Designing a small binder for nicotinamide-nucleotide amidohydrolase PncC

This site on PncC, an enzyme from Bacillota, mixes acidic side chains with methionines, valines and aromatic rings. A binder must cover the greasy surfaces without stranding nearby charges away from water. All structures and binding changes here come from computation, with no measurement behind them.

Target sequence: MYPEWMWQKTKDEEMDLEERLVNALTKRKFTITTAESCTGGMIAGTLVNVAGASDVLSEGYITYSNEAKERLVGVDRETLKSYGAVSEQTAKEMAEGAARAAGAEVALSATGIAGPGGGTAEKPVGLVYIGCCVCGRTNVVKFQFKGSRMQNRVSTVEEALKLALKEIEDL

Starting binder, 65 residues: GERELLARVFGINEAKAAEVQRLYPDPREAFEAFEGEMKVKFFGDRRAKRALRRLLPYFKKKMLQ

Folding the sequences together gives this model.
């Protein structure tokens, strides 16, 4: 069906994103935590797939409700009221709160609308904010994904890992 | 091992690619839809993900020719 050259050019040498991130954290003696909404724990779960992940990851928070965002990672009730759960401000507070709660140098947050429902004209399906807090400094990136519910959740994991790698490599 | 992972990728390519190409006549859109399906299928399978990442450029070239 497909030509032999396609798999003859495959090399098994490149590391995936999560292995690269665990290695970078280990090198710097950093730990990482997560505050996950739309990804439902998939960021932490992807990190756990890496041998040695327990050296850098001790806990992650599944903040799937607003109440959990407040209670587990200290997102301000007024932020949730004023900007909503899917916002730059909430993603920032989720990452910073998780870092404080876990005592971690790095925290990733993800909040968004994976679909198929739950969107509005202002906040359509596929809108996701990803936060990365590194040693108290937080960057939040906005994405507008176009896939199915599961595709958007997987894309969020991929972009979160890329963001953490970028922020750590820029130190 | 690697041949088994590639057979899984190609199996999806046959069935899903044909349906995707029918639903998305624009080859660029068809490839993007196919890529999304593959990323979901191999989520959590690090070895398959690495193989797919290496093969996607060649598959994209074949689909867009």
């Amino acid at each position: 069906m497909y030509p032999e050259w396609m798999w003859q050019k495959t090399k098994d040498e490149e590391m995936d994103l999560e292995e690269r991130l665990v290695n970078a954290l280990t090198k710097r003696k950093f730990t990482i935590t997560t505050a996950e909404s739309c990804t439902g724990g998939m960021i932490a779960g992807t990190l756990v797939n890496v041998a040695g992940a327990s050296d850098v990851l001790s806990e992650g928070y599944i903040t799937y409700s607003n109440e959990a965002k407040e209670r587990l990672v200290g997102v301000d009730r007024e932020t949730l009221k004023s900007y909503g759960a899917v916002s730059e401000q909430t993603a920032k507070e989720m990452a910073e709160g998780a870092a404080r709660a876990a005592g971690a140098e790095v925290a990733l947050s993800a909040t968004g609308i994976a679909g198929p429902g739950g969107g509005t004209a202002e906040k359509p399906v596929g809108l996701v904010y990803i936060g990365c807090c590194v040693c108290g400094r937080t960057n939040v990136v906005k994405f507008q994904f176009k896939g199915s519910r599961m595709q958007n959740r997987v894309s969020t994991v991929e972009e979160a890992l890329k963001l953490a790698l970028k922020e750590i490599e820029d130190l | 091992g690697e041949r088994e992972l590639l057979a899984r990728v190609f199996g999806i390519n046959e069935a899903k690619a044909a349906e995707v190409q029918r639903l998305y006549p624009d080859p660029r859109e068809a490839f993007e839809a196919f890529e999304g399906e593959m990323k979901v299928k191999f989520f959590g399978d690090r070895r398959a993900k690495r193989a797919l990442r290496r093969l996607l450029p060649y598959f994209k070239k074949k689909m867009l020719q």

Replacements are always in the binder, and the target's residues are marked as such. Each variant is compared with the parent, the best design so far.

Problem: What does R53F do in helix 3?

Solution: It is predicted to weaken binding. R53 forms a salt bridge with target E14 and hydrogen bonds to the backbone of target E14 and M15. Phenylalanine can do neither, and the variant has no reliable bound position. The parent stays.

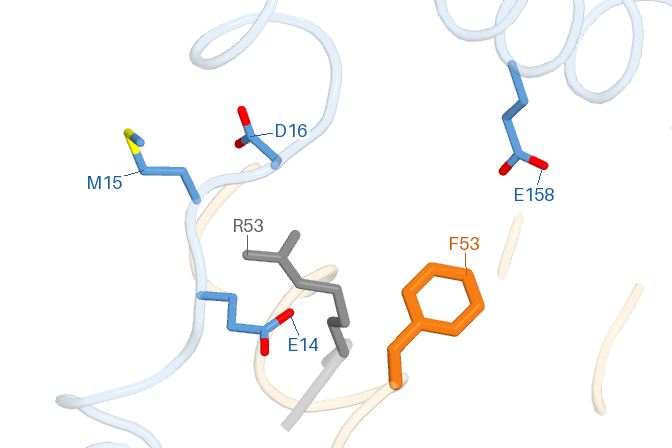
R53F near target E14, M15 and D16, with the old side chain gray, the new one orange and target residues blue. Dashes in these pictures mark polar contacts in a single prediction; some don't hold up in repeat predictions, and the text doesn't count them.

Problem: How do A7M, F10Y, R28E and K62M fare together?

Solution: Predicted binding is stronger, and this becomes the parent. In helix 1, F10 rests on target Y2, while Y10 also reaches target M6. The other replacements make no steady contact, but binder E2 and L6 gain target K9 and M6, respectively. No single replacement can be credited.

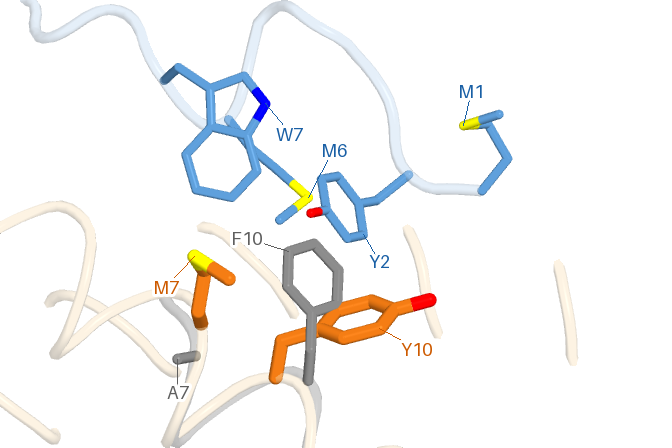
F10Y and A7M with target Y2, M6 and W7.

Problem: What follows from L6A, E37I, R53K and R54I?

Solution: Computed binding goes down, so the parent stays. A6 keeps target M6 and adds W5, while the other positions only graze the target before and after. Binder E2 loses target K9. The contacts single out no cause.

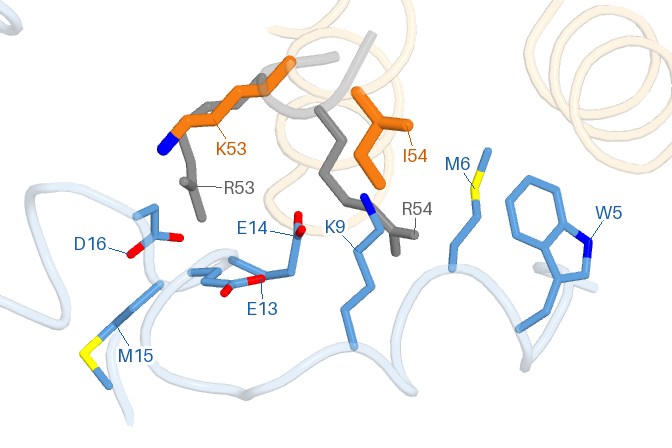
R54I and R53K with target M6, K9, E13 and E14.

Problem: What is the effect of R50H in helix 3?

Solution: The variant is predicted to bind worse and is dropped. R50 brushes target E14, D16 and E19, whereas H50 lies against target E13. Histidine is mostly neutral, so it probably complements this acidic patch less well.

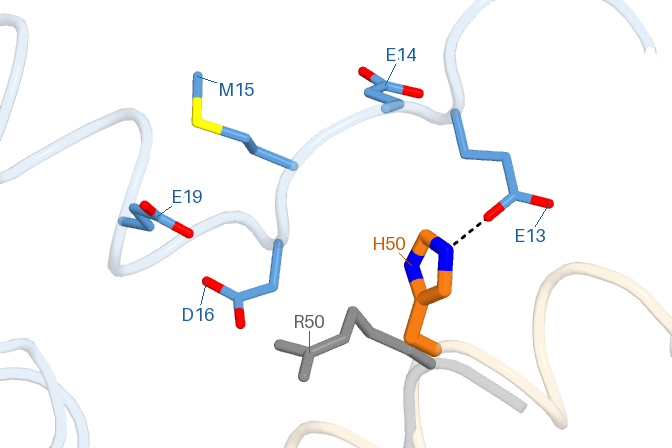
R50H with target E13, E14, D16 and E19.

Problem: What happens with R3F, E37R, R46Q and R54E?

Solution: Predicted binding is far weaker, with no trustworthy placement, and the parent stays. R46 in helix 3 forms salt bridges with target D16 and E19 and a hydrogen bond to the backbone of target N49. Neutral glutamine cannot replace those bridges, a plausible cause, though not an isolated one. The other original residues touch little or nothing.

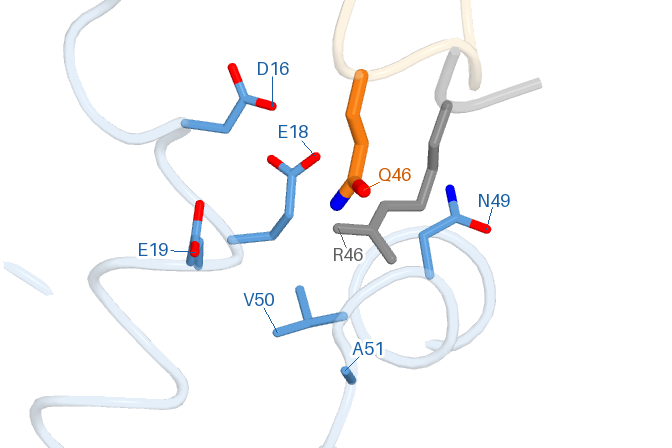
R46Q with target D16, E19 and N49.

Problem: How does Y10L compare?

Solution: Computed binding is about the same, and Y10 stays. Leucine covers target Y2 and M6 as tyrosine does, suggesting that a nonpolar side chain can serve here without a ring.

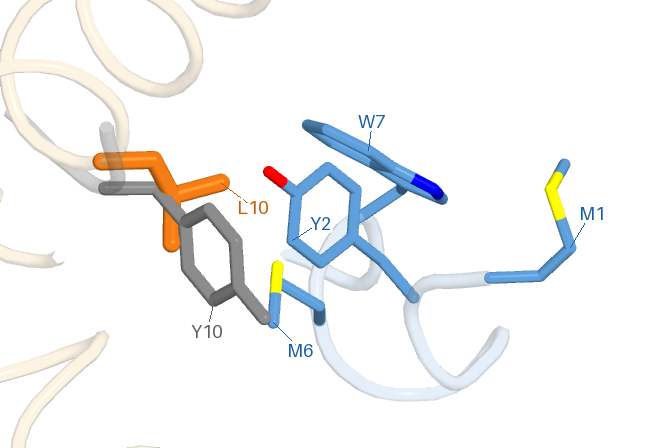
Y10L with target Y2 and M6.

Problem: What does V40I do in helix 2?

Solution: It is predicted to weaken binding, so valine stays. V40 sits against target M150, Q151 and V154, and I40 loses V154. The extra carbon may spoil a close fit.

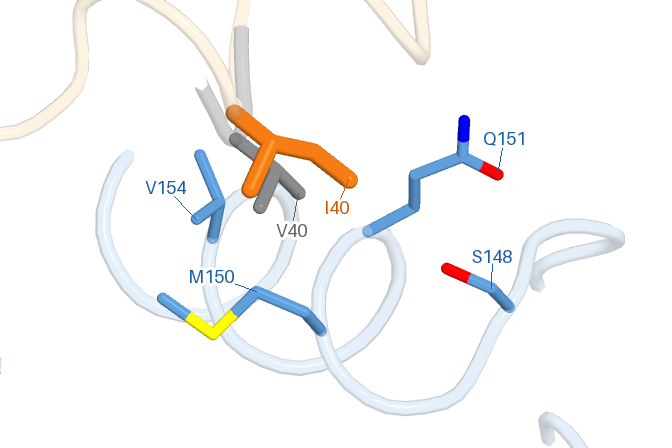
V40I with target M150, Q151 and V154.

Problem: What comes of R3N, Y10W, E37H and F43V?

Solution: The variant is predicted to bind far worse, has no dependable bound position, and is discarded. In the parent, loop residue F43 lies on target M42 and V154, and Y10 on target Y2 and M6. R3 and E37 offer little or no contact. Shrinking F43 or enlarging Y10 could disturb the packing, but their effects cannot be separated.

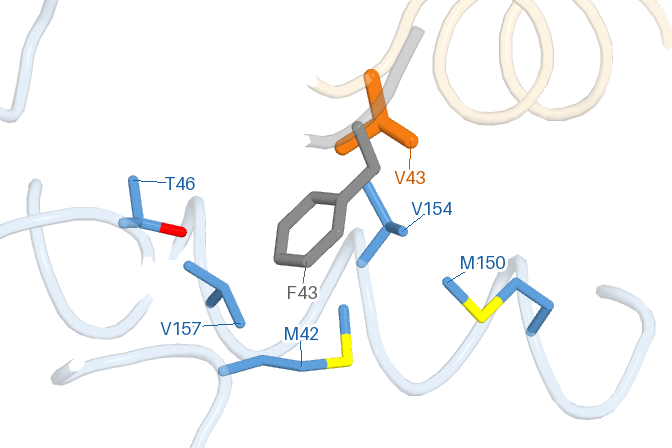
F43V with target M42, V154 and V157.

Problem: How does E14Q in helix 1 fare?

Solution: Computed binding goes up, making this the parent. Neither side chain steadily touches the target. Elsewhere, binder M7 and Y58 gain target Y2 and W5, respectively, but both gains also appear in losing variants. Removing a negative charge may suit an acidic target, though the contacts do not explain the result.

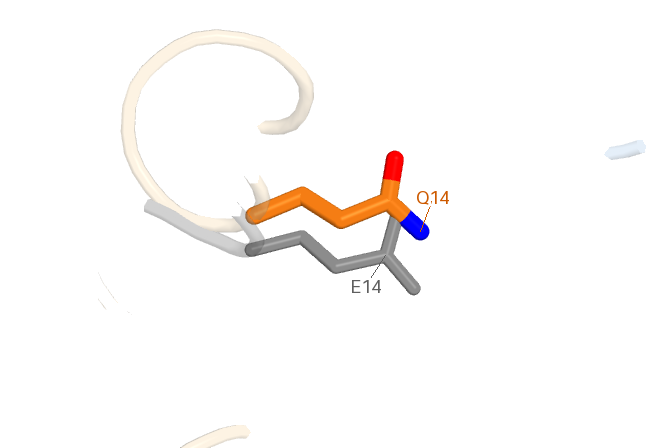
E14Q, with no target residue close enough to draw.

Problem: What does R53F do in this parent?

Solution: Predicted binding is weaker, and the parent stays. R53 only skims target E14, M15 and D16, and F53 only skims target E158. Losing positive charge near acids may be the cost, even though binder R50 gains a salt bridge with target E19.

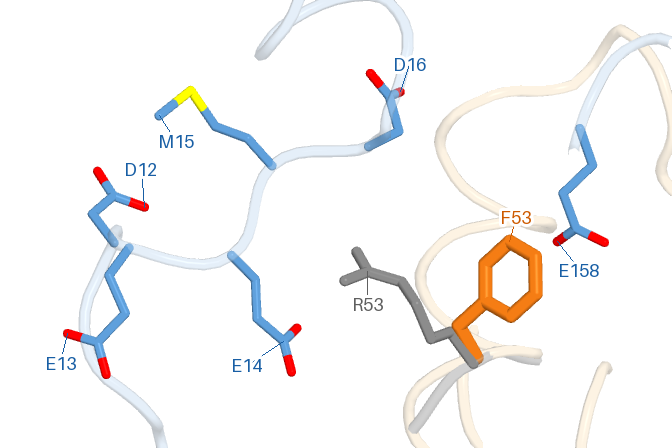
R53F with target E14, M15, D16 and E158.

Problem: What if N13L, R53F and L55M come together?

Solution: They are predicted to strengthen binding, and all are carried forward. In helix 3, M55 extends leucine's contact with target M6 to W5. L13, like N13, has no steady contact, and F53 again grazes target E158. Binder Y10 gains target W5, and R46 a salt bridge with target E18. Since R53F alone loses, the benefit presumably depends on N13L, L55M or both.

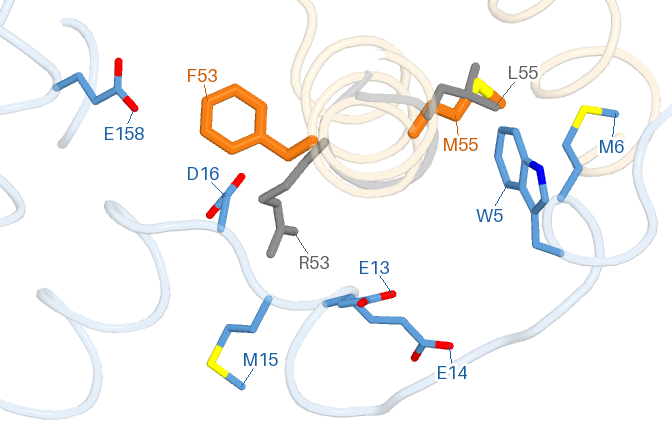
R53F and L55M with target W5, M6 and E158.

Problem: How do L6V, Y10K and E37S compare?

Solution: Computed binding goes down, and the parent stays. Y10 spans target Y2, P3, W5 and M6, while K10 scarcely reaches Y2. V6 keeps target W7, and position 37 remains marginal. Lost packing at position 10 is a likely contributor.

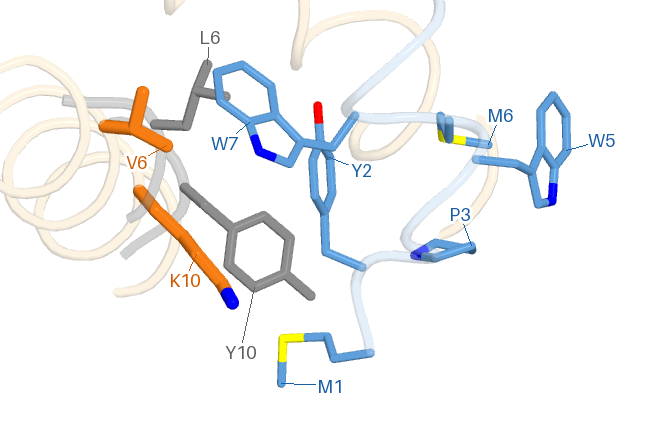
Y10K and L6V with target Y2, P3, W5, M6 and W7.

Problem: What does F53H do?

Solution: Predicted binding hardly changes, so F53 stays. Both rings make only glancing contact with target E158, leaving little to gain or lose.

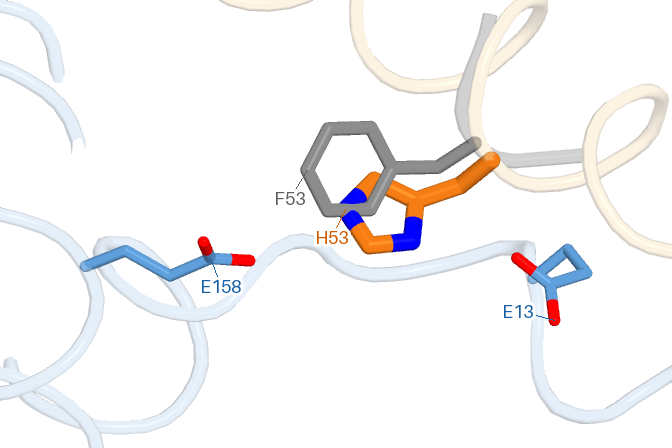
F53H with target E13 and E158.

Problem: What follows from L6M in helix 1?

Solution: The variant is predicted to bind about equally well, and leucine stays. The side chain moves from target W7 to target M6, apparently trading one nonpolar contact for another.

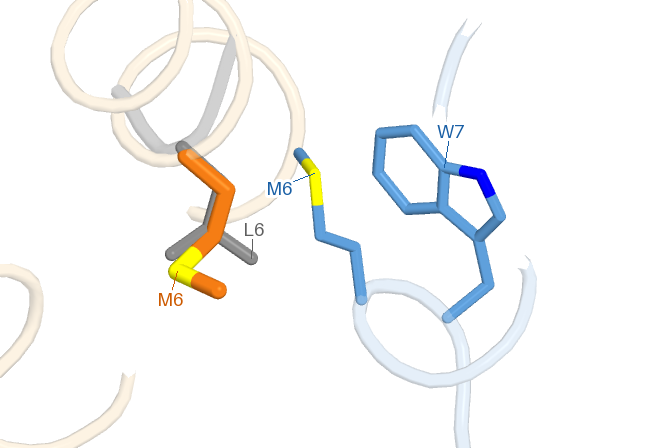
L6M with target M6 and W7.

Problem: How does R54V in helix 3 fare?

Solution: It is predicted to weaken binding and is dropped. R54 hydrogen bonds to the backbone of target M6 and Q8, which valine's side chain cannot do. V54 meets target K9, T10 and E13 instead, while binder Y10 and M55 lose target W5. Arginine may hold this target segment in place.

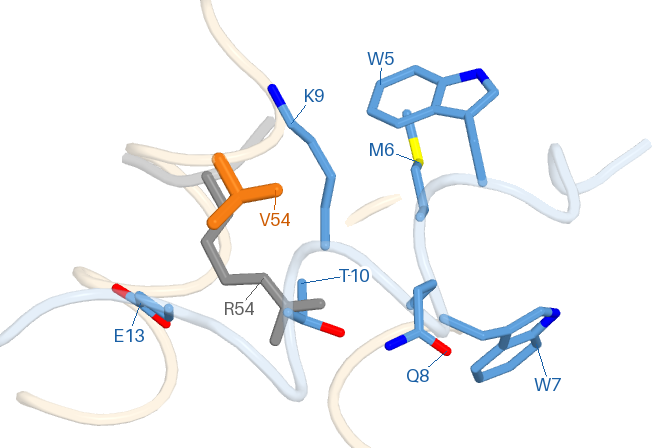
R54V with target M6, Q8, K9, T10 and E13.

Problem: What happens with R3P, Y58W and F59L?

Solution: Predicted binding is weaker, and the parent stays. Binder P3 keeps target W7, and W58 adds target P3 and M6 to its contact with W5. However, L59, Y10 and M55 all lose target W5, and R54 loses its hydrogen bond to target Q8. The larger ring may displace its neighbours, but no replacement is isolated.

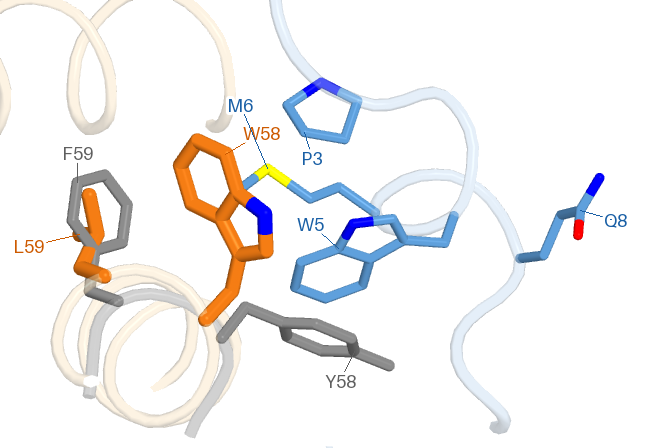
Y58W and F59L with target P3, W5 and M6.

Problem: What is the effect of Y10F?

Solution: Computed binding stays roughly level, and tyrosine is retained. F10 keeps target Y2, P3 and M6 but loses W5. The hydroxyl seems dispensable.

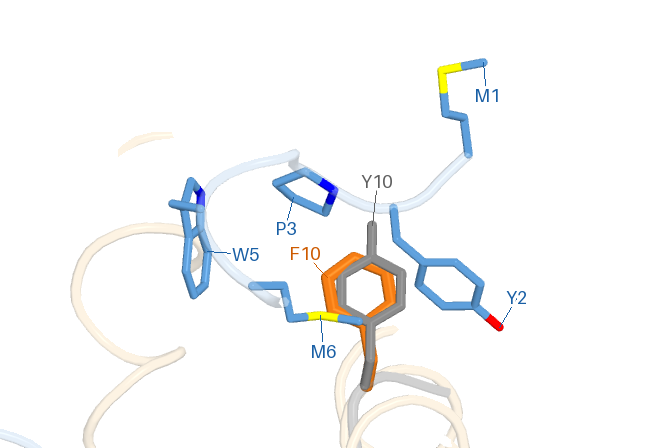
Y10F with target Y2, P3, W5 and M6.

Problem: What does F43M do in the loop?

Solution: The variant is predicted to bind worse, so F43 stays. Its ring covers target M42, V154 and V157, whereas methionine keeps only V154. Binder R46 also loses target V50. A broad, rigid ring probably fills this surface better than a flexible chain.

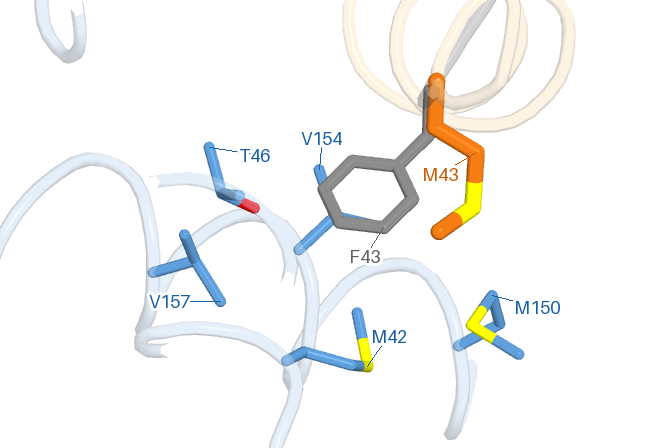
F43M with target M42, V154 and V157.

Problem: How does Y10K fare alone?

Solution: Computed binding goes down, and the parent stays. Lysine keeps target Y2 but loses P3, W5 and M6, and binder M55 also loses target M6. Given that leucine and phenylalanine are tolerated, a charged tip seems ill suited to this nonpolar patch.

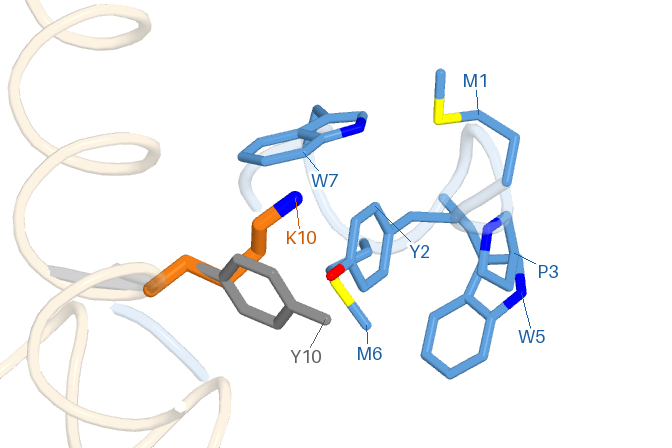
Y10K with target Y2, P3, W5 and M6.

The best design carries A7M, F10Y, N13L, E14Q, R28E, R53F, L55M and K62M. It is predicted to bind far better than the start, with a confidently modelled interface.

Final binder: GERELLMRVYGILQAKAAEVQRLYPDPEEAFEAFEGEMKVKFFGDRRAKRALFRMLPYFKKMMLQ

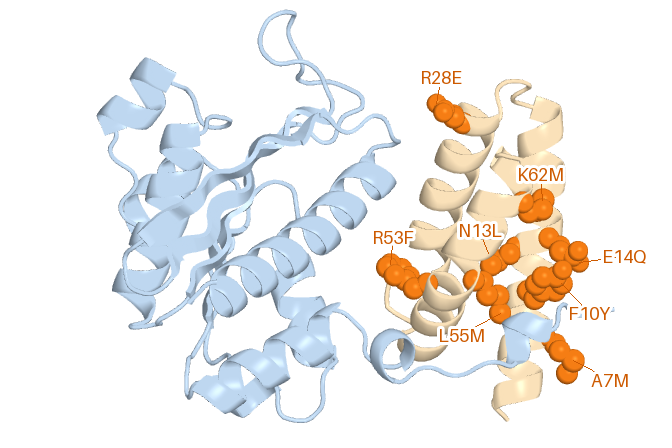
The final complex, with the target pale blue, the binder pale orange and side chains that differ from the start as orange spheres.

The predictions favor nonpolar cover for the target's N-terminal Y2, P3, W5, M6 and W7, supplied by binder L6, M7, Y10, M55, Y58 and F59. Position 10 accepts tyrosine, phenylalanine or, in an earlier parent, leucine. Alongside, R54 supplies hydrogen bonds to the target backbone. At the other nonpolar patch, they favor a compact V40 against target M150, Q151 and V154, and an aromatic F43 over target M42, V154 and V157.

The target's acids are met by positive charges: binder R46, K49 and R50 around target D16, E18 and E19, and binder K39 at target E158. Of these, only R50 is tested alone, and position 53 depends on its context. The predictions argue against lysine at 10, isoleucine at 40, methionine at 43, histidine at 50 and valine at 54, and less directly against removing the charge at 46.